Nanobody edits against a Vibrio 2Fe-2S ferredoxin-type domain

The starting design was a nanobody that sat across a helix and a neighboring loop of its target, a 2Fe-2S ferredoxin-type domain-containing protein from Vibrio. All structures and outcomes here were predicted by computation, and none was measured.

Target sequence: MTVELVVNNKTNMVTKGESISDKAHSIEGAEFSCLKGKCGRCLVEVINGELGHLSNSELEFLKLMGLATDGKYRLLCQGIAKSNAVVRKF

Starting nanobody: QVQLVESGGGLVQPGGRLRLSCAASGFVSSILLIQWYRQSPGTERELVAAIFSITGKTDYGDSVKGRFTISRDNAKTTVYLEMNSLKPEDTATYYCSAMGRRRFYWGRGTQVTVSS

In silico complex, binder last:
């Protein structure tokens, strides 16, 4: 079963429950580097939907940036494709 | 737009020290995060250090923690990487990178060589 991940108006189909980092090379509209929630290259704003629980490294990164930790901002590489989501590059 | 220029690289003996500088110009107030990366031939680019503009906090890669220090001047136009207790494995091209809204900027790099 697949879900739709829209990144900067680019539609990507991802397997439900799949870690986004596993498909990072194929996700259009996003930039990835470390895939470990440390570098910030994949930082996005969540417009609609959700990407699962925030990882510990992601929470630390967002706190260091002074950004909300309630899911409004995510490091995409730390996300899980649970349902349809729309995100935009930070 | 932001322009980044690194300087301070060079040849140094093991155990030595260097200070790298990253001079930023342009719309520098838009910068939220400044990072140092390094890359040796045949390897992937490695995150070395970061300084976060809003919180002022710093973070480091495990291989350099305790030896390298990232800092920023009061005008926030220059970021430094103080490198102490240098080892041959620190040999790399060092790159400054800056993150703002929707944009990442890279400098051209400066070479650091640690050799007897």
């Amino acid at each position: 079963m697949t879900v739709e991940l829209v990144v900067n108006n680019k539609t990507n189909m991802v397997t439900k429950g799949e870690s986004i980092s596993d498909k990072a090379h194929s996700i259009e509209g996003a930039e990835f580097s470390c895939l470990k929630g440390k570098c910030g290259r994949c930082l996005v704003e969540v417009i609609n939907g959700e990407l699962g629980h925030l990882s510990n490294s992601e929470l630390e990164f967002l706190k260091l940036m002074g950004l909300a930790t309630d899911g409004k901002y995510r490091l995409l590489c730390q996300g899980i494709a649970k349902s349809n989501a729309v995100v935009r590059k930070f | 737009q932001v322009q980044l220029v690194e300087s301070g690289g060079g040849l140094v003996q093991p155990g030595g020290r260097l200070r790298l500088s990253c001079a930023a110009s342009g719309f520098v107030s838009s910068i939220l995060l400044i990072q140092w990366y390094r890359q040796s031939p045949g390897t992937e680019r490695e995150l070395v250090a970061a300084i976060f503009s809003i919180t002022g906090k710093t973070d480091y890669g495990d291989s350099v923690k305790g030896r390298f220090t990232i800092s920023r001047d009061n005008a926030k136009t220059t970021v430094y990487l103080e490198m102490n207790s240098l080892k041959p494995e620190d040999t790399a091209t060092y790159y400054c990178s800056a993150m703002g809204r929707r944009r990442f900027y890279w400098g051209r790099g400066t070479q650091v060589t640690v050799s007897s």

Residues are numbered sequentially along each chain, not by an antibody scheme. The nanobody's Leu32 and Leu33 in CDR1 and Phe52 in CDR2 covered a hydrophobic patch formed by target Phe61, Leu64 and Met65. Its Gln35, Tyr37, Leu47 and Trp106 met the target loop bearing Cys39 and Arg41, while CDR3 reached target Phe90. Each round edited the best nanobody so far, called the incumbent.

Round 1 put arginine in place of Ile54 in CDR2, and asparagine in place of Ser97 and tyrosine in place of Arg103 in CDR3. Ile54 had grazed target Met65 and Gly66, Ser97 had hydrogen-bonded to target Arg41, and Arg103 had no steady partner. The variant ranked better and became the incumbent. Arg54 rested on target Gly66, and nanobody Met99 gained target Leu43 and Phe90. That packing may have outweighed the loss of several hydrogen bonds to target Arg41.

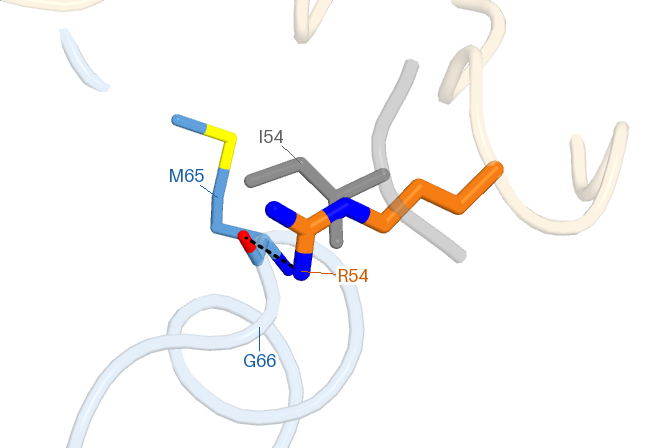
Arginine in place of Ile54 near target Met65 and Gly66, with the old side chain gray, the new one orange and target residues blue. Here and below, any dashes link polar atoms that lie close in one sampled model; the text counts only contacts that most of the models share.

Round 2 tried glutamate in place of Leu32, leucine in place of Phe52 and phenylalanine in place of Arg101. The first two had covered the target's hydrophobic patch, while Arg101 had engaged target Glu45, Tyr73 and Phe90. The set was predicted to be strongly deleterious. No reliable binding mode emerged, possibly because the edits weakened hydrophobic cover and removed a salt bridge together.

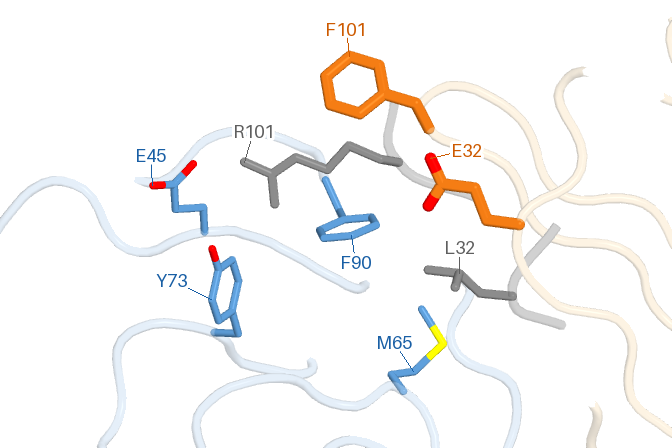
Phenylalanine in place of Arg101 and glutamate in place of Leu32, with target Glu45, Met65, Tyr73 and Phe90.

In round 3, leucine went in place of Ile31, isoleucine in place of Arg54 and arginine in place of Lys57. Ile31 had no steady contact, Arg54 had touched target Gly66, and Lys57 had lain against target Leu64. This variant ranked worse. Arg57 kept that contact and Leu31 made none, so the looser fit of Ile54 was a plausible cause.

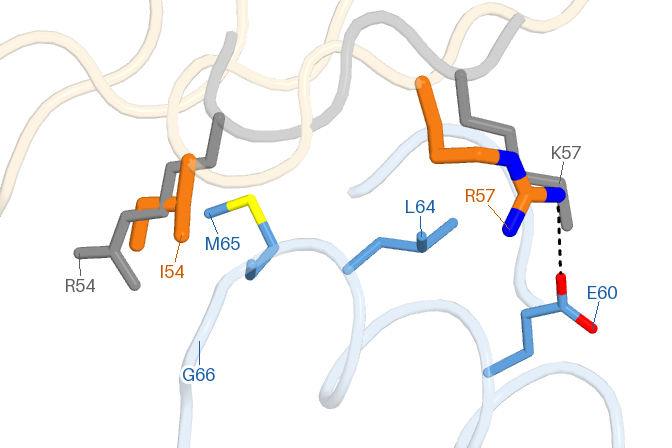
Isoleucine in place of Arg54 and arginine in place of Lys57, with target Glu60, Leu64, Met65 and Gly66.

Round 4 introduced glutamate in place of Lys57, which had lain on target Leu64, and aspartate in place of Gly100, which had brushed target Phe90. The pair was computed to be highly unfavorable, and the model could not place the nanobody with confidence. Glu57 may have been repelled by nearby target Glu60, or Asp100 may have strained CDR3.

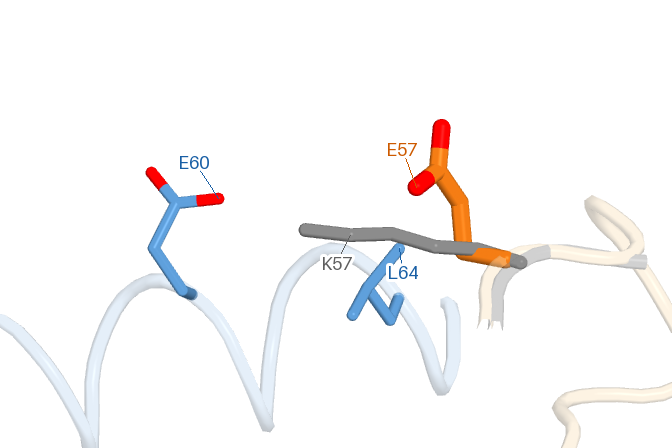
Glutamate in place of Lys57, with target Glu60 and Leu64.

Round 5 reworked CDR3 with phenylalanine in place of Met99, alanine in place of Arg102, arginine in place of Tyr103 and tryptophan in place of Phe104. Met99 had touched target Gly40, Leu43, Met65 and Phe90, and Phe104 had touched target Arg41. Arg102 had paired with target Glu45 but sat near the like-charged target Arg88, and Tyr103 had no steady partner. The design was predicted to bind better and became the incumbent.

Phe99 packed against target Leu43, Met65 and Phe90, Trp104 spanned target Gly40, Arg41 and Phe90, and Ala102 also met Phe90. Nanobody Tyr37 regained target Arg41. Broader aromatic packing and relief of charge repulsion probably compensated for the salt bridges lost with target Glu45, although no edit was isolated.

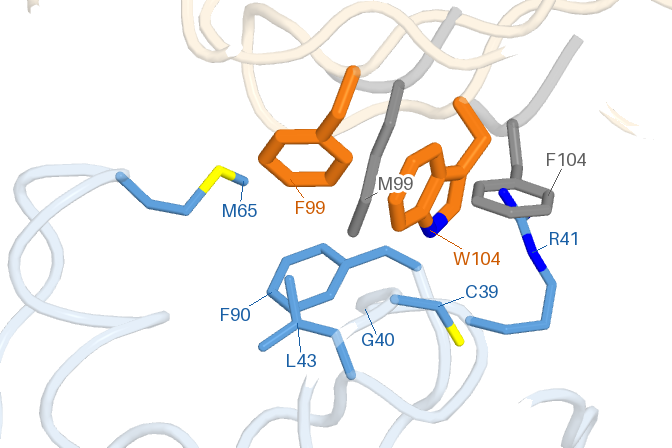
Phenylalanine in place of Met99 and tryptophan in place of Phe104, with target Gly40, Arg41, Leu43, Met65 and Phe90.

Round 6 combined isoleucine in place of Leu33, tyrosine in place of Phe52, glutamine in place of Asp59 and methionine in place of Phe99. Asp59 had skimmed target Lys38, and the other three had converged on target Met65. The variant ranked far worse and had no dependable placement. A hydroxyl on the hydrophobic patch or the loss of the Phe99 ring could have been responsible.

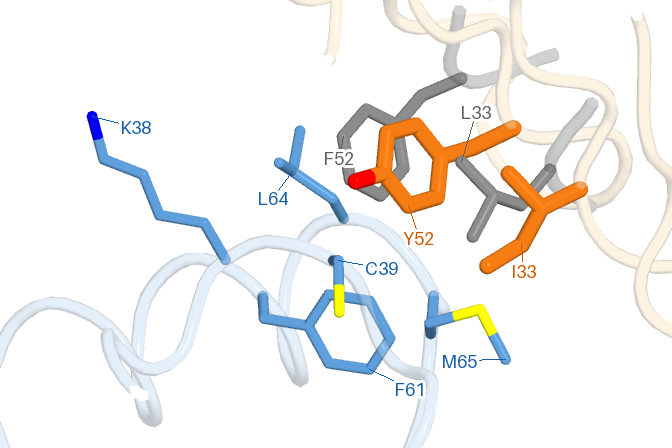
Tyrosine in place of Phe52 and isoleucine in place of Leu33, with target Phe61, Leu64 and Met65.

Round 7 paired isoleucine in place of Leu33, which had touched target Phe61 and Met65, with glutamate in place of Asp59, which had lain near target Lys38. The result was predicted to be neutral, so the incumbent stayed. Ile33 kept both contacts and Glu59 made no steady one. Isoleucine's apparent tolerance here pointed to the other edits in round 6.

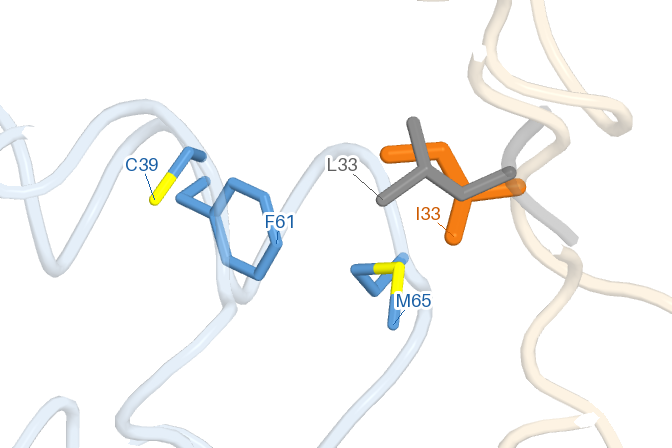
Isoleucine in place of Leu33, with target Cys39, Phe61 and Met65.

Round 8 put threonine in place of Val28, lysine in place of Leu32, serine in place of Asn97 and phenylalanine in place of Trp104. Val28 had no steady partner and Leu32 had touched target Met65. In the incumbent, Asn97 had hydrogen-bonded to target Arg41, and Trp104 had bridged that loop and target Phe90. Predicted binding was much worse. Lys32 still met Met65, but Ser97 only grazed Arg41, and both Phe104 and Ala102 were out of contact with Phe90. The smaller ring probably could not span the gap.

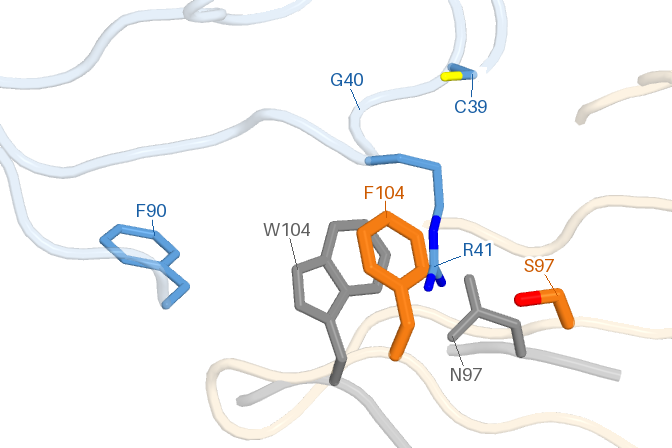
Phenylalanine in place of Trp104 and serine in place of Asn97, with target Gly40, Arg41 and Phe90.

Round 9 restored isoleucine in place of Arg54, methionine in place of Phe99 and phenylalanine in place of Trp104. Arg54 had by then hydrogen-bonded to the backbone of target Lys63, and both aromatic residues had touched target Phe90. The combination was computed to be strongly unfavorable. Ile54 packed on target Met65 but could not supply the hydrogen bond, and neither Met99 nor Phe104 reached Phe90. Other nanobody residues took up Phe90, apparently without compensating.

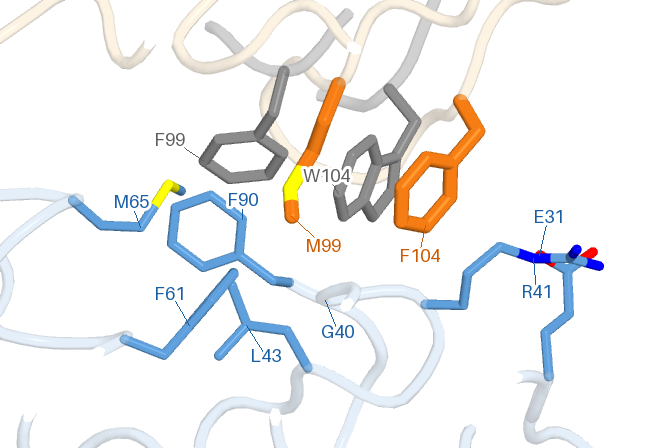
Methionine in place of Phe99 and phenylalanine in place of Trp104, with target Arg41, Leu43, Met65 and Phe90.

Round 10 tested phenylalanine in place of Leu33, isoleucine in place of Phe52, isoleucine in place of Lys57 and glycine in place of Ala102. The first three had lined the target helix, where Lys57 also formed a salt bridge with target Glu60, and Ala102 had touched target Phe90. The design ranked far worse, with its position unresolved. Moving the aromatic bulk from position 52 to 33 may have spoiled the fit to the helix.

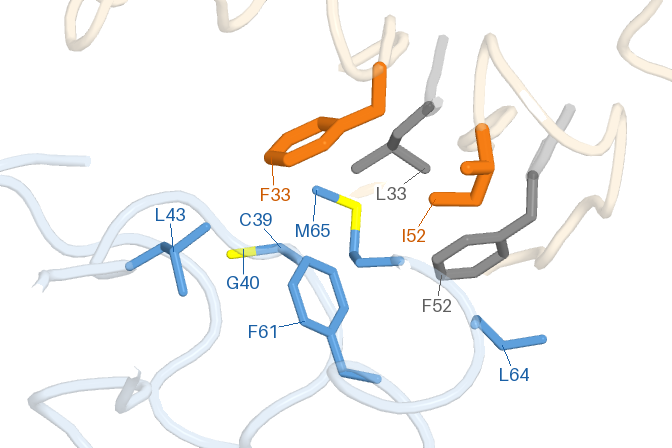
Phenylalanine in place of Leu33 and isoleucine in place of Phe52, with target Phe61, Leu64 and Met65.

In round 11, arginine went in place of Thr55, which had rested on target Leu64, and histidine in place of Asn97, a hydrogen-bond partner of target Arg41. These edits were predicted to be deleterious. Arg55 found no steady partner and His97 scarcely reached Arg41, which also lost its hydrogen bond with nanobody Tyr37 and its packing with Trp104. The bulkier histidine may have disturbed that cluster.

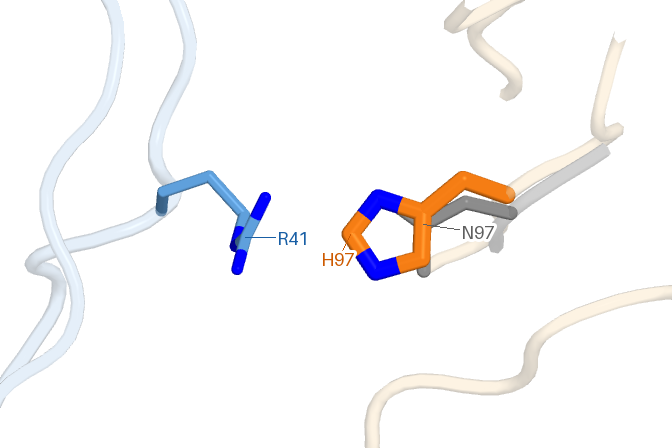
Histidine in place of Asn97, with target Arg41.

Round 12 used serine in place of Asn97, beside target Arg41, and tyrosine in place of Phe99, which had packed on target Leu43, Met65 and Phe90. The variant was predicted to bind far worse. Ser97 preserved the hydrogen bond, whereas neither Tyr99 nor Trp104 held Phe90. The added hydroxyl was probably a poor match for this nonpolar site.

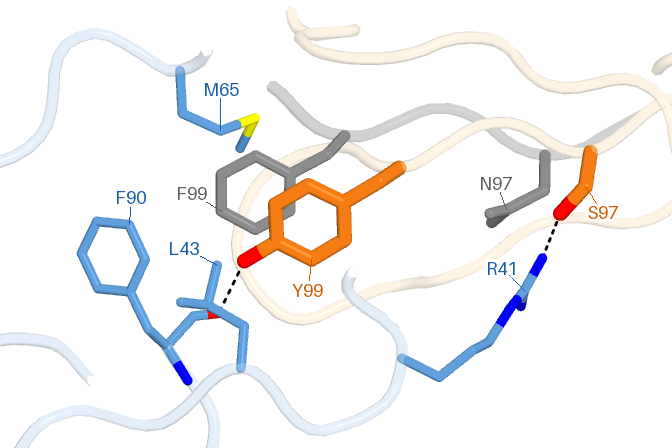
Tyrosine in place of Phe99 and serine in place of Asn97, with target Arg41, Leu43, Met65 and Phe90.

Round 13 brought serine in place of Asn97, leucine in place of Phe99 and phenylalanine in place of Trp104, at positions that had jointly covered the target from Arg41 to Phe90. It ranked far below the incumbent. Ser97 still bonded to Arg41, but Leu99 retained only target Met65, and neither Phe104 nor Ala102 touched Phe90. The smaller side chains likely left the site underfilled.

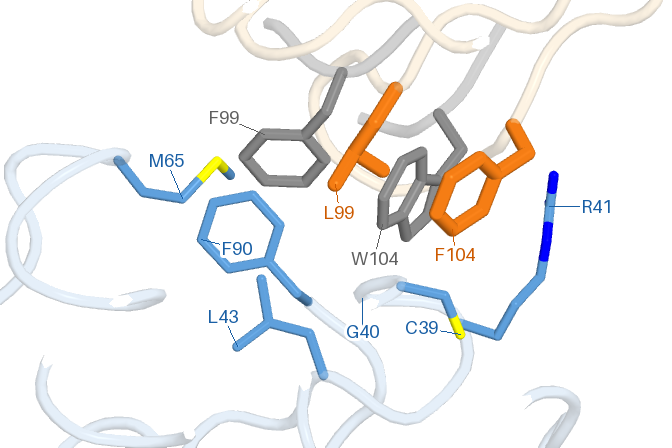
Phenylalanine in place of Trp104 and leucine in place of Phe99, with target Arg41, Leu43, Met65 and Phe90.

Round 14 placed histidine in place of Phe52 and tyrosine in place of Phe99, two rings that had shared target Met65. The pair was computed to be very unfavorable and gave no trustworthy complex. Both replacements were aromatic, so their added polarity was a likely liability.

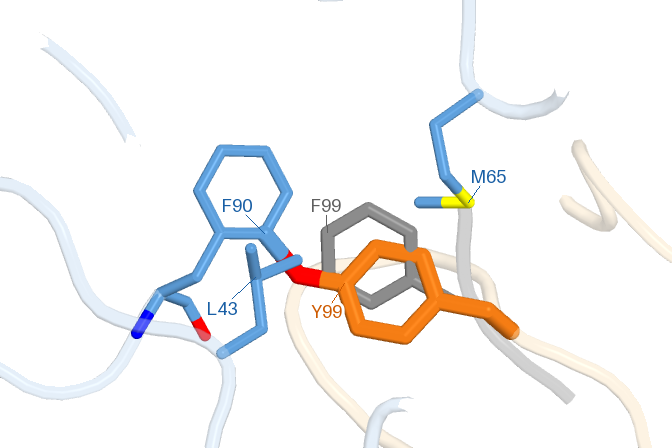
Tyrosine in place of Phe99, with target Leu43, Met65 and Phe90.

Round 15 tried phenylalanine in place of Leu32, glycine in place of Phe52 and arginine in place of Asn97. The first two had covered the target helix, and Asn97 had bonded to target Arg41. The variant ranked far worse. The nanobody shifted, with Phe32 adding target Phe90 and Arg97 bonding to the backbone of target Cys39. Gly52 hardly touched target Leu64, and nanobody Gln35 and Tyr37 lost their grip on the target loop. The missing ring, or arginine's size and charge near Arg41, may have driven the shift.

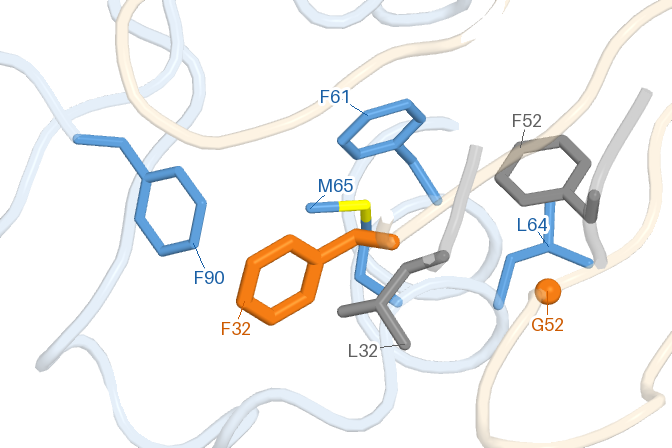
Phenylalanine in place of Leu32 and glycine in place of Phe52, with target Phe61, Leu64, Met65 and Phe90.

Round 16 put lysine in place of Leu32, which had touched target Met65, and valine in place of Lys57, which had engaged target Glu60 and Leu64. The pair ranked about level with the incumbent and was not kept. Lys32 packed on Met65 and bonded to its backbone, while Val57 retained Leu64. The Glu60 salt bridge thus seemed dispensable, at least in this combination.

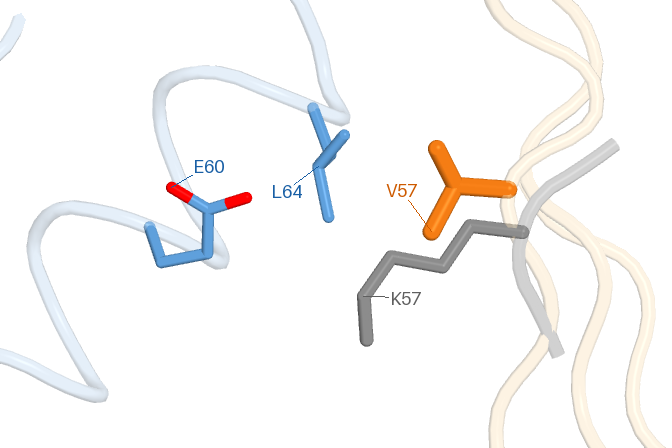
Valine in place of Lys57, with target Glu60 and Leu64.

Round 17 introduced proline in place of Ser53 in CDR2 and alanine in place of Gly100 in CDR3, neither of which had a steady target contact. The edits were predicted to be beneficial and were carried forward. Neither new residue gained a partner, although Trp104 added target Leu43 and Asn97 lost its bond to target Arg41. The contacts did not clearly explain the gain, but both edits restrict backbone motion and may have steadied the loops.

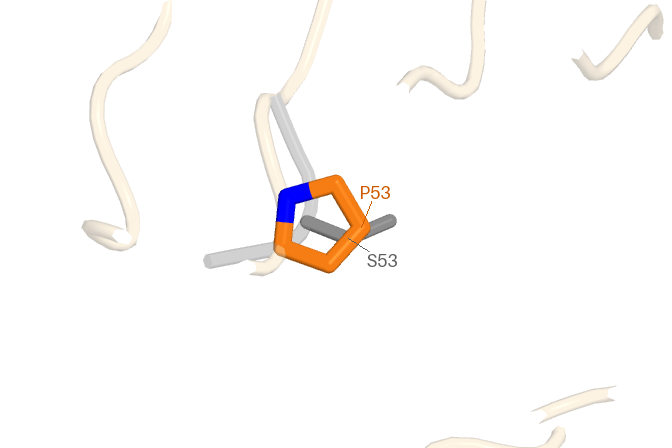
Proline in place of Ser53, with no target residue close enough to be drawn.

Round 18 combined valine in place of Leu33, aspartate in place of Phe52, serine in place of Asp59 and tyrosine in place of Phe99. Asp59 had now formed a salt bridge with target Lys38, and the others had surrounded target Met65. The variant was predicted to bind much worse and could not be positioned reliably. A charge against the hydrophobic patch was one likely cause.

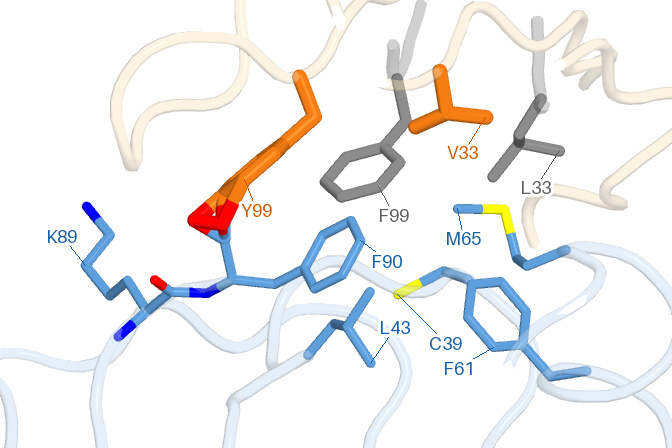
Tyrosine in place of Phe99 and valine in place of Leu33, with target Leu43, Phe61, Met65 and Phe90.

Round 19 tested phenylalanine in place of Leu32, valine in place of Phe52, tyrosine in place of Lys57 and tyrosine in place of Phe99. Each old residue had packed on target Leu64, Met65 or both. The set was computed to be highly unfavorable, and the binding mode was uncertain. New rings nearby apparently could not make up for the two phenylalanines removed.

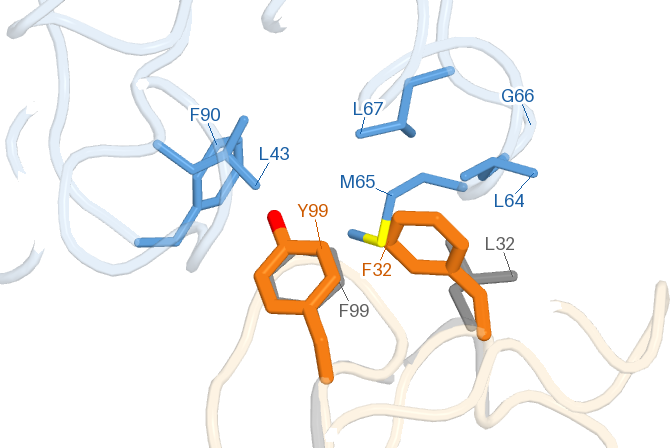
Tyrosine in place of Phe99 and phenylalanine in place of Leu32, laid onto the earlier design's pose, with target Leu43, Leu64, Met65 and Phe90.

The best design came from round 17 and ranked far better than the start, with a confidently predicted interface. It retained Pro53, Arg54, Asn97, Phe99, Ala100, Ala102 and Trp104 from the edits.

Final nanobody: QVQLVESGGGLVQPGGRLRLSCAASGFVSSILLIQWYRQSPGTERELVAAIFPRTGKTDYGDSVKGRFTISRDNAKTTVYLEMNSLKPEDTATYYCNAFARARWYWGRGTQVTVSS

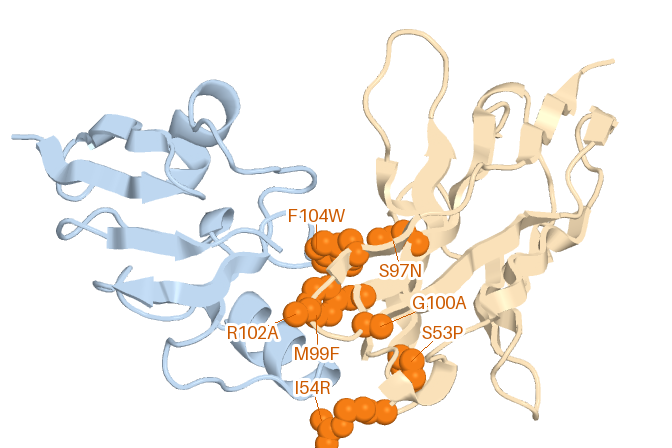
The whole final complex, with the target pale blue, the nanobody pale orange and side chains that differ from the start as orange spheres.

The predictions favored close, nonpolar cover of target Phe61, Leu64, Met65, Leu43 and Phe90. On the nanobody, this meant phenylalanine at 52 and 99, leucine or isoleucine at 33, and tryptophan at 104 to link that surface to target Arg41. Every variant that gave up Phe52, Phe99 or Trp104 ranked far worse, although each also carried other edits. Around this core, the favored design kept Gln35 and Leu47 on target Cys39, Tyr37 and Trp106 on target Arg41, Arg54 at the backbone of target Lys63, and Asp59 opposite target Lys38. Nanobody positions 32 and 57 allowed some variation, and less flexible residues at 53 and 100 were favored as a pair. The predictions argued against smaller or more polar side chains at the aromatic positions, even tyrosine at 52 or 99, and more tentatively against bulky residues at 97 and acidic ones at 57 or 100.